# Side-chain preferences of a minibinder for a fungal CoA-binding protein

A helical phenylalanine, flanked by lysine- and proline-bearing loops, marks the binding site on the target, a CoA-binding domain-containing protein from Fungi incertae sedis. The binder is a helical miniprotein of 64 residues.

Target sequence: MASQTALLIREFFSSAEQKFAVVGASADRKKFGNLVLRWYQANGYPAVIAVNPKETTIESLPSVANLSSLPGKPSDYHVSIITPPTITQSVLEEAHKNGIRRVWLQPGAESPAALEYANSNGIKIIAGGPCVLENGIPSAQL

Starting binder: EDILEVLKEYGYDIKEVKRLIKIQKKFTGDPSVDKEYDEAFEKIKKLFNKSPEEYQRLIWDLLH

In silico complex, binder last:
């Protein structure tokens, strides 16, 4: 049987129509925030939204200032998070406030407080090593 | 100086840092990334009297 992490990853990519956002998206093509955003584009999730208050577009994708500004219903999104550990809990608080139930902390974004917050508030969280670039599921393979 | 020793001094998991650098190199395909890492780590080593949190953020910015 698949591990708990493998099940969480499969559920994160529930269908080709699932909406995604990337908090910590970056216009710098050498940074993980850009690589992850482009991974979604290249792997069958072209409607992915960047979350970066300093940009209006990144890689020709819309960029919004925060999770509450996501188009449509913010609660429909699964969110990749690429933030320093000291900021990650505030991002999870914002996600919870917006009804976002599934998040992926890229390696290095974790903190014990963030993991406790997600568990206490019913957020399904991928953390502790998995990287979207290595472990993401292209929509063609769903 | 060995950048790995600097990272250990600040409490970073060396295996995870090496893994992240390898992933970044693979997906960027940019040969200048090695030079940028070397230059950035030299700057980090020269910073004086920064708190552990400030060093953690600088290293985060380098890796991400």
């Amino acid at each position: 049987m698949a591990s708990q992490t493998a099940l969480l990853i499969r559920e994160f990519f529930s269908s080709a129509e699932q909406k995604f956002a990337v908090v910590g998206a970056s216009a710098d093509r050498k940074k993980f925030g850009n690589l992850v955003l482009r991974w979604y584009q290249a792997n069958g999730y072209p409607a992915v939204i960047a979350v970066n208050p300093k940009e209006t577009t990144i890689e020709s994708l819309p960029s919004v200032a925060n999770l509450s500004s996501l188009p449509g219903k913010p609660s429909d999104y699964h969110v990749s998070i690429i933030t320093p550990p000291t900021i990650t809990q505030s991002v999870l608080e914002e996600a919870h406030k917006n009804g976002i139930r599934r998040v992926w902390l890229q390696p290095g974004a974790e903190s014990p407080a963030a993991l406790e917050y997600a568990n206490s508030n019913g957020i399904k969280i991928i953390a502790g090593g998995p990287c979207v670039l290595e472990n993401g599921i292209p929509s063609a393979q769903l | 100086e060995d950048i790995l020793e600097v990272l250990k001094e600040y409490g970073y998991d060396i295996k995870e840092v090496k893994r992240l650098i390898k992933i970044q190199k693979k997906f960027t395909g940019d040969p200048s990334v090695d030079k940028e890492y070397d230059e950035a780590f030299e700057k980090i080593k020269k910073l004086f009297n920064k708190s552990p949190e400030e060093y953690q953020r600088l290293i985060w910015d380098l890796l991400h």

Initially, binder Leu20, Ile23 and Gln24 surround that phenylalanine, target Phe32, while binder Trp60 lies against target residues 82–85, Gly108 and Ala109. Every structure and every gain, loss or neutral effect below is computed rather than measured. All mutations are in the binder, and each variant is built on and compared with the running best.

## 1. p.Tyr12Phe, p.Arg57Val and p.His64Ile

Introduced together, p.Tyr12Phe, p.Arg57Val and p.His64Ile improve predicted affinity. Loop residue 12, previously without a steady partner, now meets target Pro85. On helix 4, Val57 retains target Pro84 and adds Ile87. Terminal Ile64 gives up histidine's contacts with target Ile82 and Pro107 but stays against Phe32, adding a backbone hydrogen bond. Better nonpolar packing may explain the gain, although no mutation is isolated. All three are carried forward.

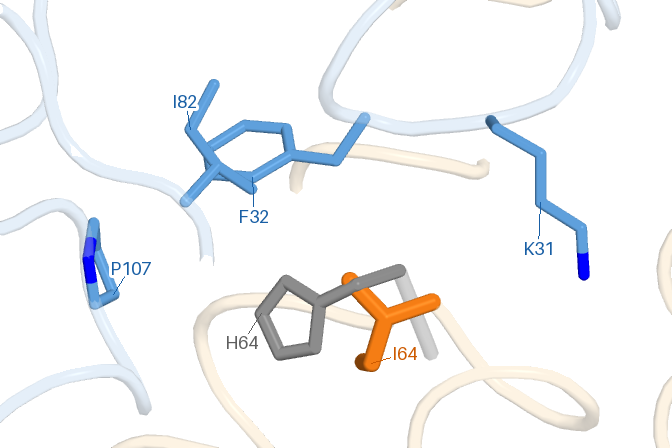
The p.His64Ile site, with the old side chain gray, the new one orange, and target Lys31, Phe32, Ile82 and Pro107 blue. Throughout, dashed lines are the polar contacts of just the one model drawn; the text goes by what most predictions agree on, which may be fewer bonds.

## 2. p.Ile23Asn

I read p.Ile23Asn as a large predicted loss for binding. Isoleucine on helix 2 rests against target Cys131, Leu133 and Glu134; with asparagine, the binder cannot be placed reliably. A polar amide probably suits this largely nonpolar patch poorly, and Ile23 stays.

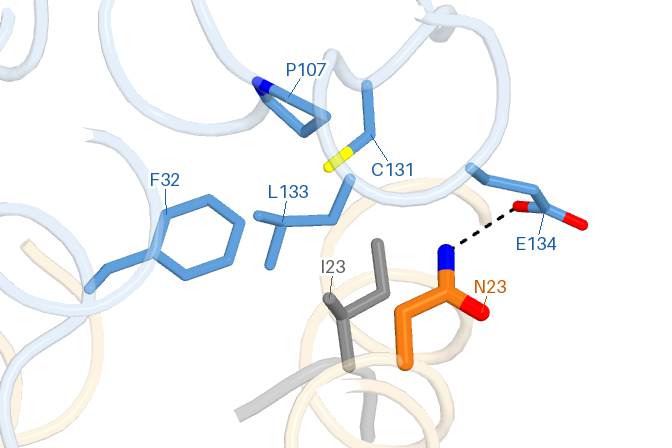
The p.Ile23Asn site with target Phe32, Cys131, Leu133 and Glu134.

## 3. p.Arg19Lys and p.Leu62His

Pairing p.Arg19Lys with p.Leu62His is a large computed loss. Arg19, on helix 2, bonds to the target's Gly129 backbone and forms a salt bridge with Glu134, while the backbone of Leu62, on helix 4, bonds to target Lys31. The variant has no dependable docked position. Lysine may preserve charge without matching arginine's hydrogen-bonding geometry, but either mutation could be responsible.

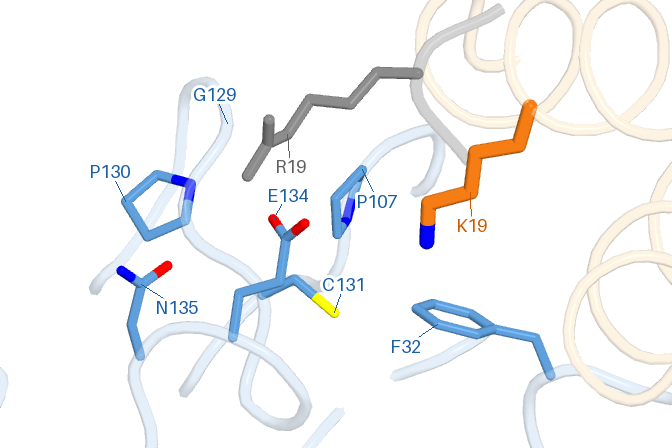
The p.Arg19Lys site, overlaid on the earlier pose, with target Gly129 and Glu134.

## 4. p.Phe12Tyr and p.Glu53Gln

My reading of p.Phe12Tyr with p.Glu53Gln is a probable loss in modelled affinity. Beforehand, Phe12 touches target Pro85 and Glu53, on helix 4, touches target Thr86. Afterwards the arrangement is too uncertain to separate the added hydroxyl from the removed charge. Neither mutation is kept.

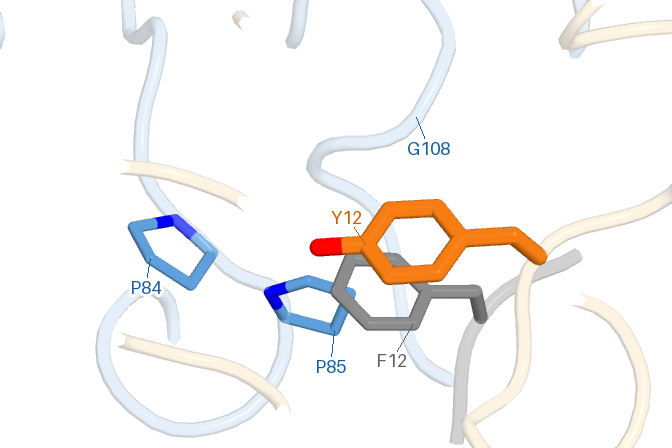
The p.Phe12Tyr site with target Pro84, Pro85 and Gly108.

## 5. p.Ile3Leu and p.Glu16Gln

In this model, p.Ile3Leu and p.Glu16Gln appear to leave the binder much better at binding. Position 3, on helix 1, has no steady target contact either way. On helix 2, Glu16 sits near the like charge of target Glu110, whereas neutral Gln16 lies against Pro107 and bonds to the Gly128 backbone. Binder Arg19 also reaches Pro107. Relieved repulsion is plausible, though Leu3 may contribute. Both enter the running best.

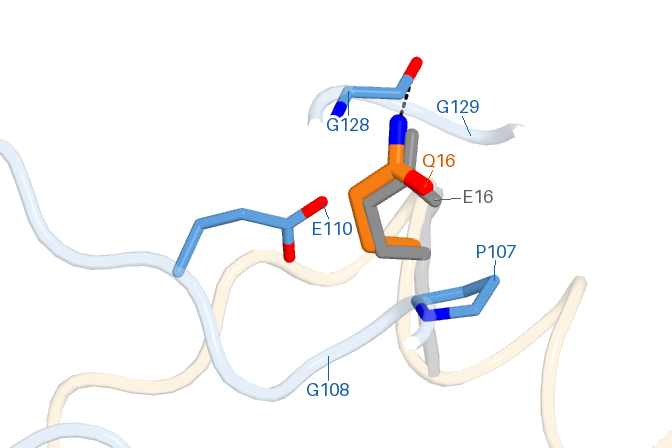
The p.Glu16Gln site with target Pro107, Glu110 and Gly128.

## 6. p.Phe27Arg and p.Thr28Ile

Introduced into helix 2, p.Phe27Arg and p.Thr28Ile compromise predicted affinity. Arg27 keeps target Leu133, bonds to its backbone and adds Leu35, but loses the ring's contact with Glu134. Ile28 touches target Lys30 as threonine does. Binder Arg19 and Gln24 lose packing against target Pro107 and Phe32, respectively, suggesting a looser fit.

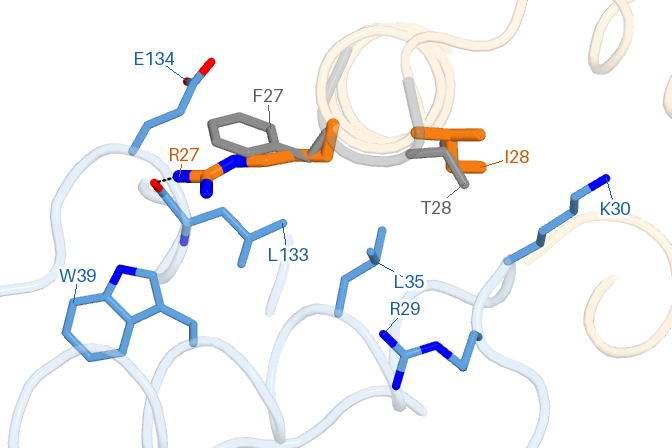
The p.Phe27Arg and p.Thr28Ile sites with target Lys30, Leu35, Leu133 and Glu134.

## 7. p.Gln16Glu and p.Phe27Leu

I take p.Gln16Glu with p.Phe27Leu to be a large predicted loss. Glu16 bonds to the target backbone at Gly108 and Gly129 instead of Gly128, but again brings negative charge near Glu110. The smaller Leu27 retains target Leu133 and loses Glu134. Repulsion and reduced packing may both matter.

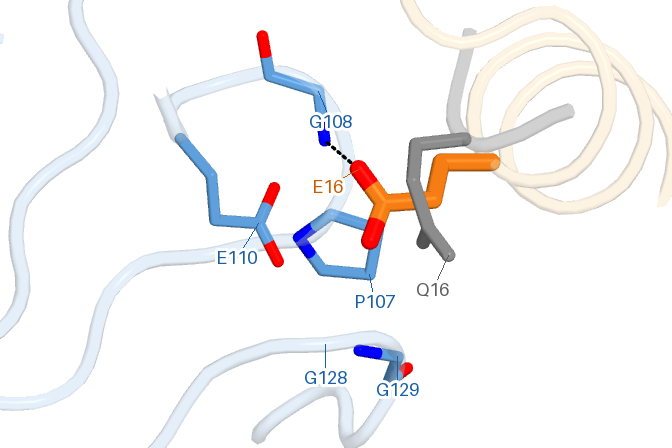
The p.Gln16Glu site with target Gly108, Glu110, Gly128 and Gly129.

## 8. p.Leu4Glu

The mutation p.Leu4Glu is a large computed loss for binding. Neither side chain at this helix 1 position steadily touches the target. Although some contacts appear elsewhere, binder Phe12 leaves target Pro85, and Arg19 loses packing against target Pro107 and Gly129. The new charge may disturb the binder's own fold.

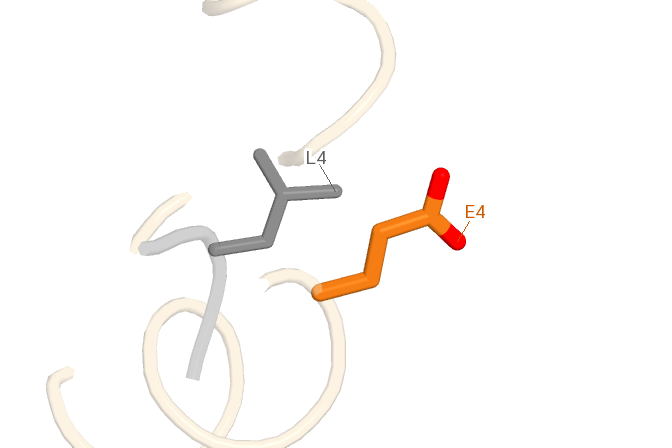
The p.Leu4Glu site, with no target residue close enough to draw.

## 9. p.Arg19Trp, p.Gln24Lys and p.Phe27Arg

My assessment of p.Arg19Trp, p.Gln24Lys and p.Phe27Arg is a probable large drop in modelled affinity. Trp19 lies against target Pro107, Cys131 and Glu134 but lacks arginine's salt bridge and Gly129 bond. Lys24, also on helix 2, preserves glutamine's contacts with target Lys30 and Phe32. Arg27 forms its own salt bridge to Glu134, apparently without compensating.

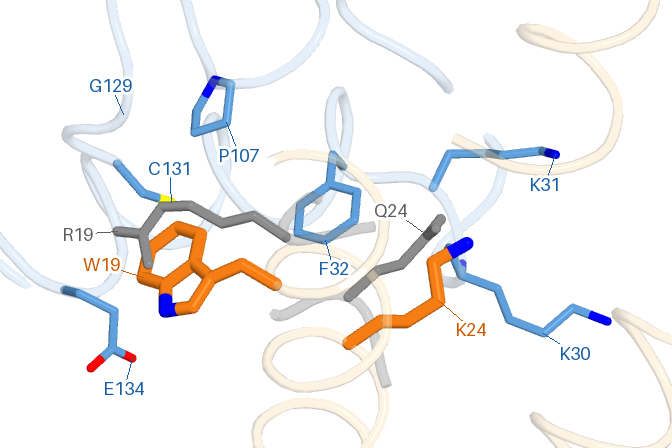
The p.Arg19Trp and p.Gln24Lys sites with target Lys30, Phe32, Gly129 and Glu134.

## 10. p.Arg19Trp

In this model, p.Arg19Trp alone leaves the binder much worse at binding. No trustworthy complex emerges. The result isolates position 19 and suggests that aromatic bulk cannot replace a guanidinium group linking target Gly129 and Glu134.

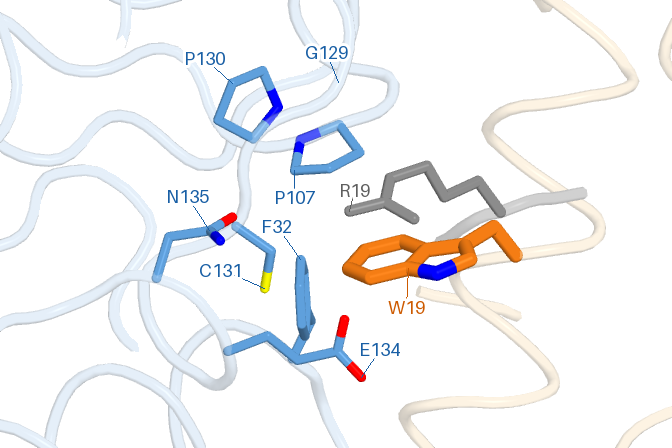
The p.Arg19Trp site with target Pro107, Gly129 and Glu134.

## 11. p.Ser32Glu

Introduced into helix 3, p.Ser32Glu roughly conserves predicted affinity. Serine's hydrogen bond to target Lys30 disappears, and glutamate finds no steady partner. The binder shifts, trading packing on target Pro85, Pro107 and Gly129 for Gly108, Leu35 and Arg38. These changes may offset each other, and the running best keeps serine.

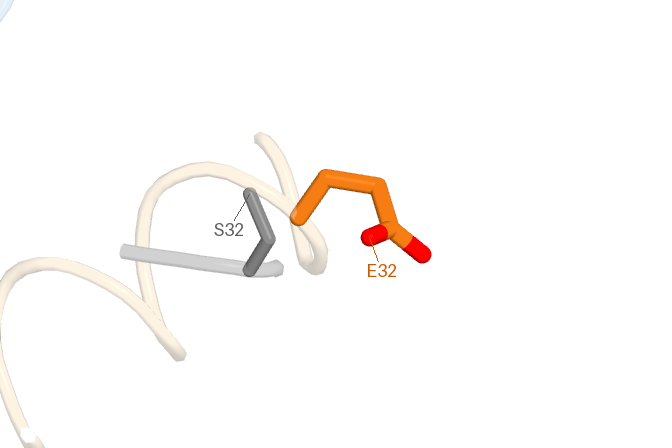
The p.Ser32Glu site, with the old binder overlaid on the new pose and no target residue close enough to draw.

## 12. p.Asp30Glu, p.Asp61Glu and p.Ile64Gln

I regard p.Asp30Glu, p.Asp61Glu and p.Ile64Gln together as a large predicted loss. In the running best, loop residue Asp30 forms a salt bridge with target Lys30, while Asp61 (helix 4) and Ile64 bond through their backbones to target Lys31 and Phe32. The variant cannot be docked convincingly, so the effects of longer acids and a polar terminal residue remain unresolved.

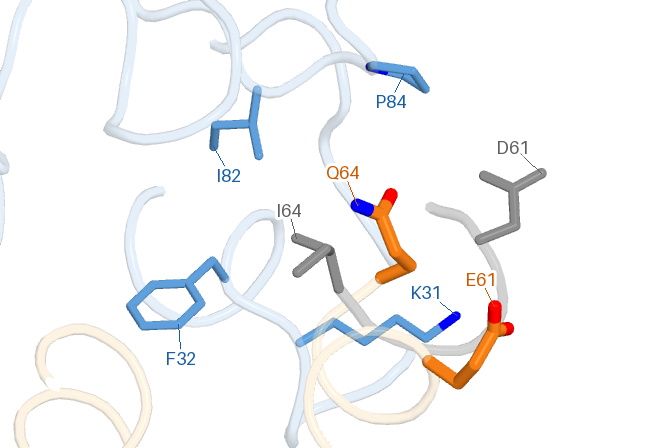
The p.Ile64Gln and p.Asp61Glu sites with target Lys31, Phe32, Ile82 and Pro84.

## 13. p.Tyr55Met

The mutation p.Tyr55Met is a computed gain for binding. Neither residue at this helix 4 position has a steady target partner, so direct contacts do not explain the result. Flexible methionine may fit better within the binder. It joins the running best.

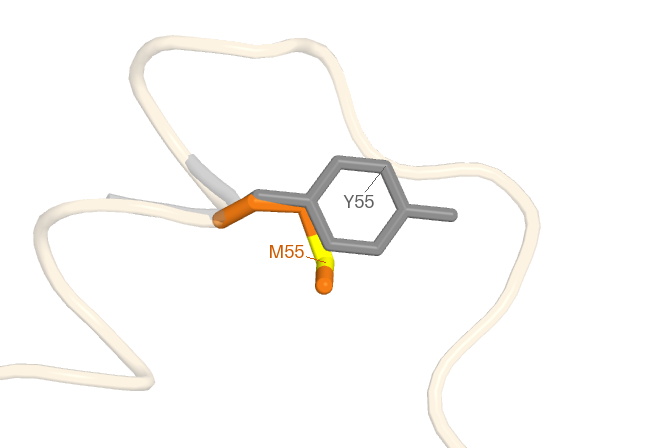
The p.Tyr55Met site, with no target residue close enough to draw.

## 14. p.Gln24Lys, p.Phe27Arg and p.Asp34Ser

I read p.Gln24Lys, p.Phe27Arg and p.Asp34Ser as probably a large loss in modelled affinity. Gln24 now bonds to the target's Phe32 backbone; lysine bonds to Lys30 instead. Arg27 holds target Leu133 but loses Leu35 and Glu134. Position 34, on helix 3, remains without a steady partner. Binder Phe12 and Arg19 also lose packing, suggesting a wider disturbance.

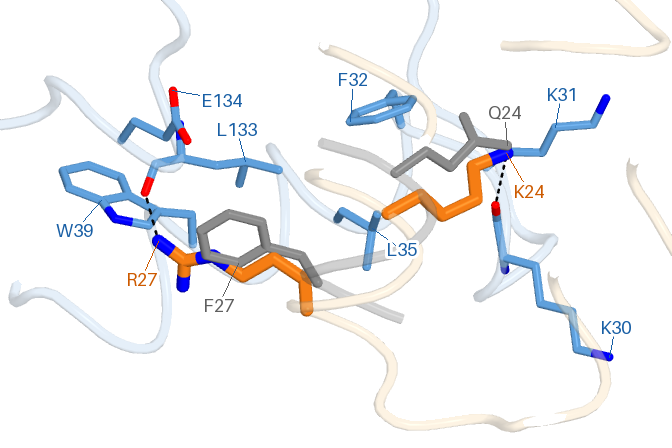
The p.Gln24Lys and p.Phe27Arg sites with target Lys30, Phe32, Leu35, Leu133 and Glu134.

## 15. p.Phe27Arg

In this model, p.Phe27Arg alone appears to weaken binding. Arginine retains target Leu35 and Leu133, adding a bond to the latter's backbone, but loses Glu134, and binder Gln24 leaves target Phe32. Since every variant replacing Phe27 fares worse, its broad ring probably suits these leucines better than the alternatives tried.

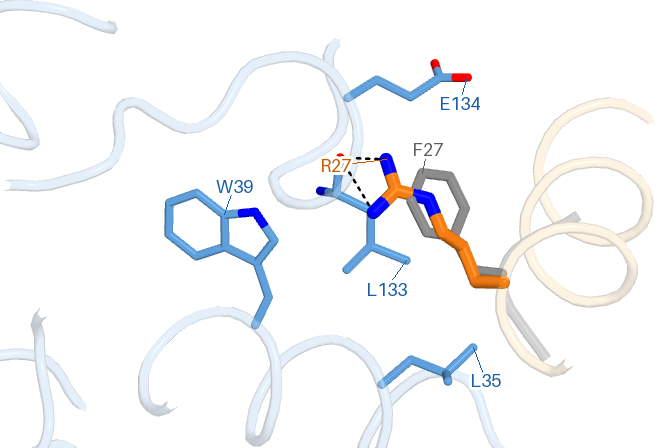
The p.Phe27Arg site with target Leu35, Trp39, Leu133 and Glu134.

## 16. p.Lys15Glu, p.Gln24Lys and p.Asp61Asn

Introduced together, p.Lys15Glu, p.Gln24Lys and p.Asp61Asn compromise predicted affinity. Position 15, on helix 2, has no steady target contact either way, and Asn61 preserves the backbone bond to target Lys31. Lys24 abandons target Phe32 for the Lys30 backbone. A positive charge may be unwelcome beside these target lysines, but p.Gln24Lys is never tested alone.

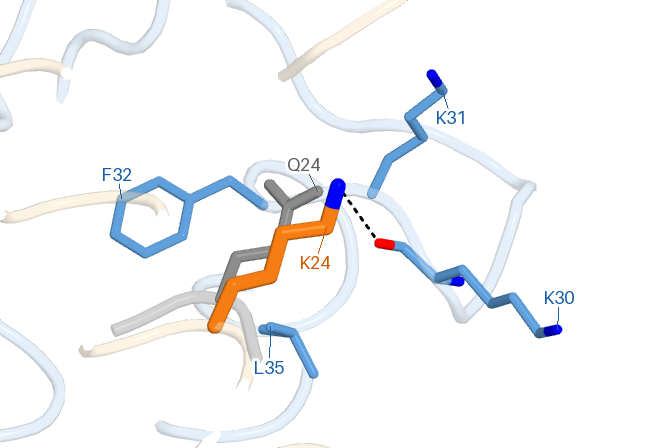
The p.Gln24Lys site with target Lys30, Lys31, Phe32 and Leu35.

## 17. p.Thr28Ile

I see p.Thr28Ile as essentially neutral for predicted binding. Isoleucine keeps target Lys30 and adds Leu35, while binder Asp30 loses its salt bridge to that lysine, possibly cancelling the benefit. This points to Arg27 as the likelier liability in variant 6. Threonine stays.

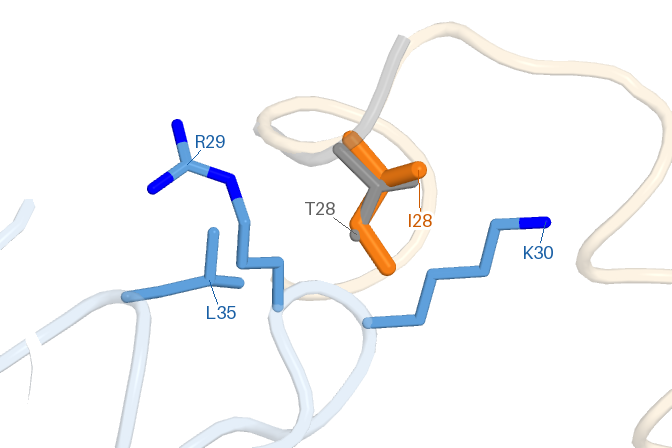
The p.Thr28Ile site with target Arg29, Lys30 and Leu35.

## What the predictions favor

Variant 13 is the best overall, with a confidently modelled interface and far better predicted binding than the start. It carries p.Ile3Leu, p.Tyr12Phe, p.Glu16Gln, p.Tyr55Met, p.Arg57Val and p.His64Ile.

Final binder: EDLLEVLKEYGFDIKQVKRLIKIQKKFTGDPSVDKEYDEAFEKIKKLFNKSPEEMQVLIWDLLI

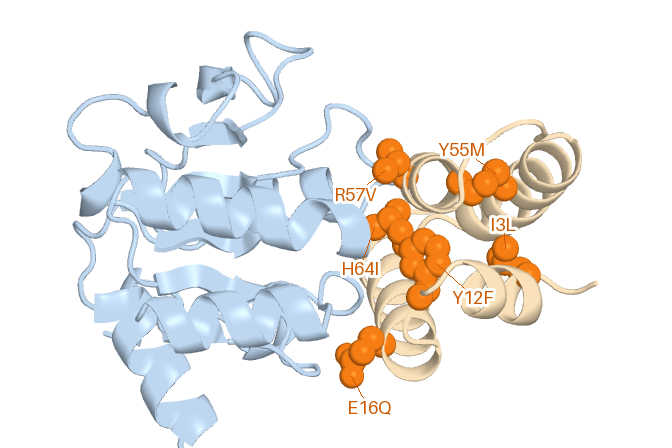
The final complex, with the target pale blue, the binder pale orange and side chains that differ from the start as orange spheres.

The predictions favor a nonpolar face on binder helix 2, with Ile23 and Phe27 covering the target's Phe32, Leu35, Cys131 and Leu133, and Arg19 linking target Gly129 and Glu134. Single mutations support these three positions. Combined mutations suggest neutral glutamines at binder positions 16 and 24, near target Glu110 and Phe32, and nonpolar Phe12 and Val57 against target residues 84–87. Binder Leu20 and Trp60 supply further packing but remain untested. Binder Asp30 and Glu36 complement target Lys30, while positions 28 and 32 tolerate the substitutions tried.

Away from the interface, the predictions prefer leucine to glutamate at binder position 4 and methionine to tyrosine at 55. At the interface, they disfavor a polar residue at 23, tryptophan at 19, arginine at 27 and, less certainly, an acid at 16 or lysine at 24.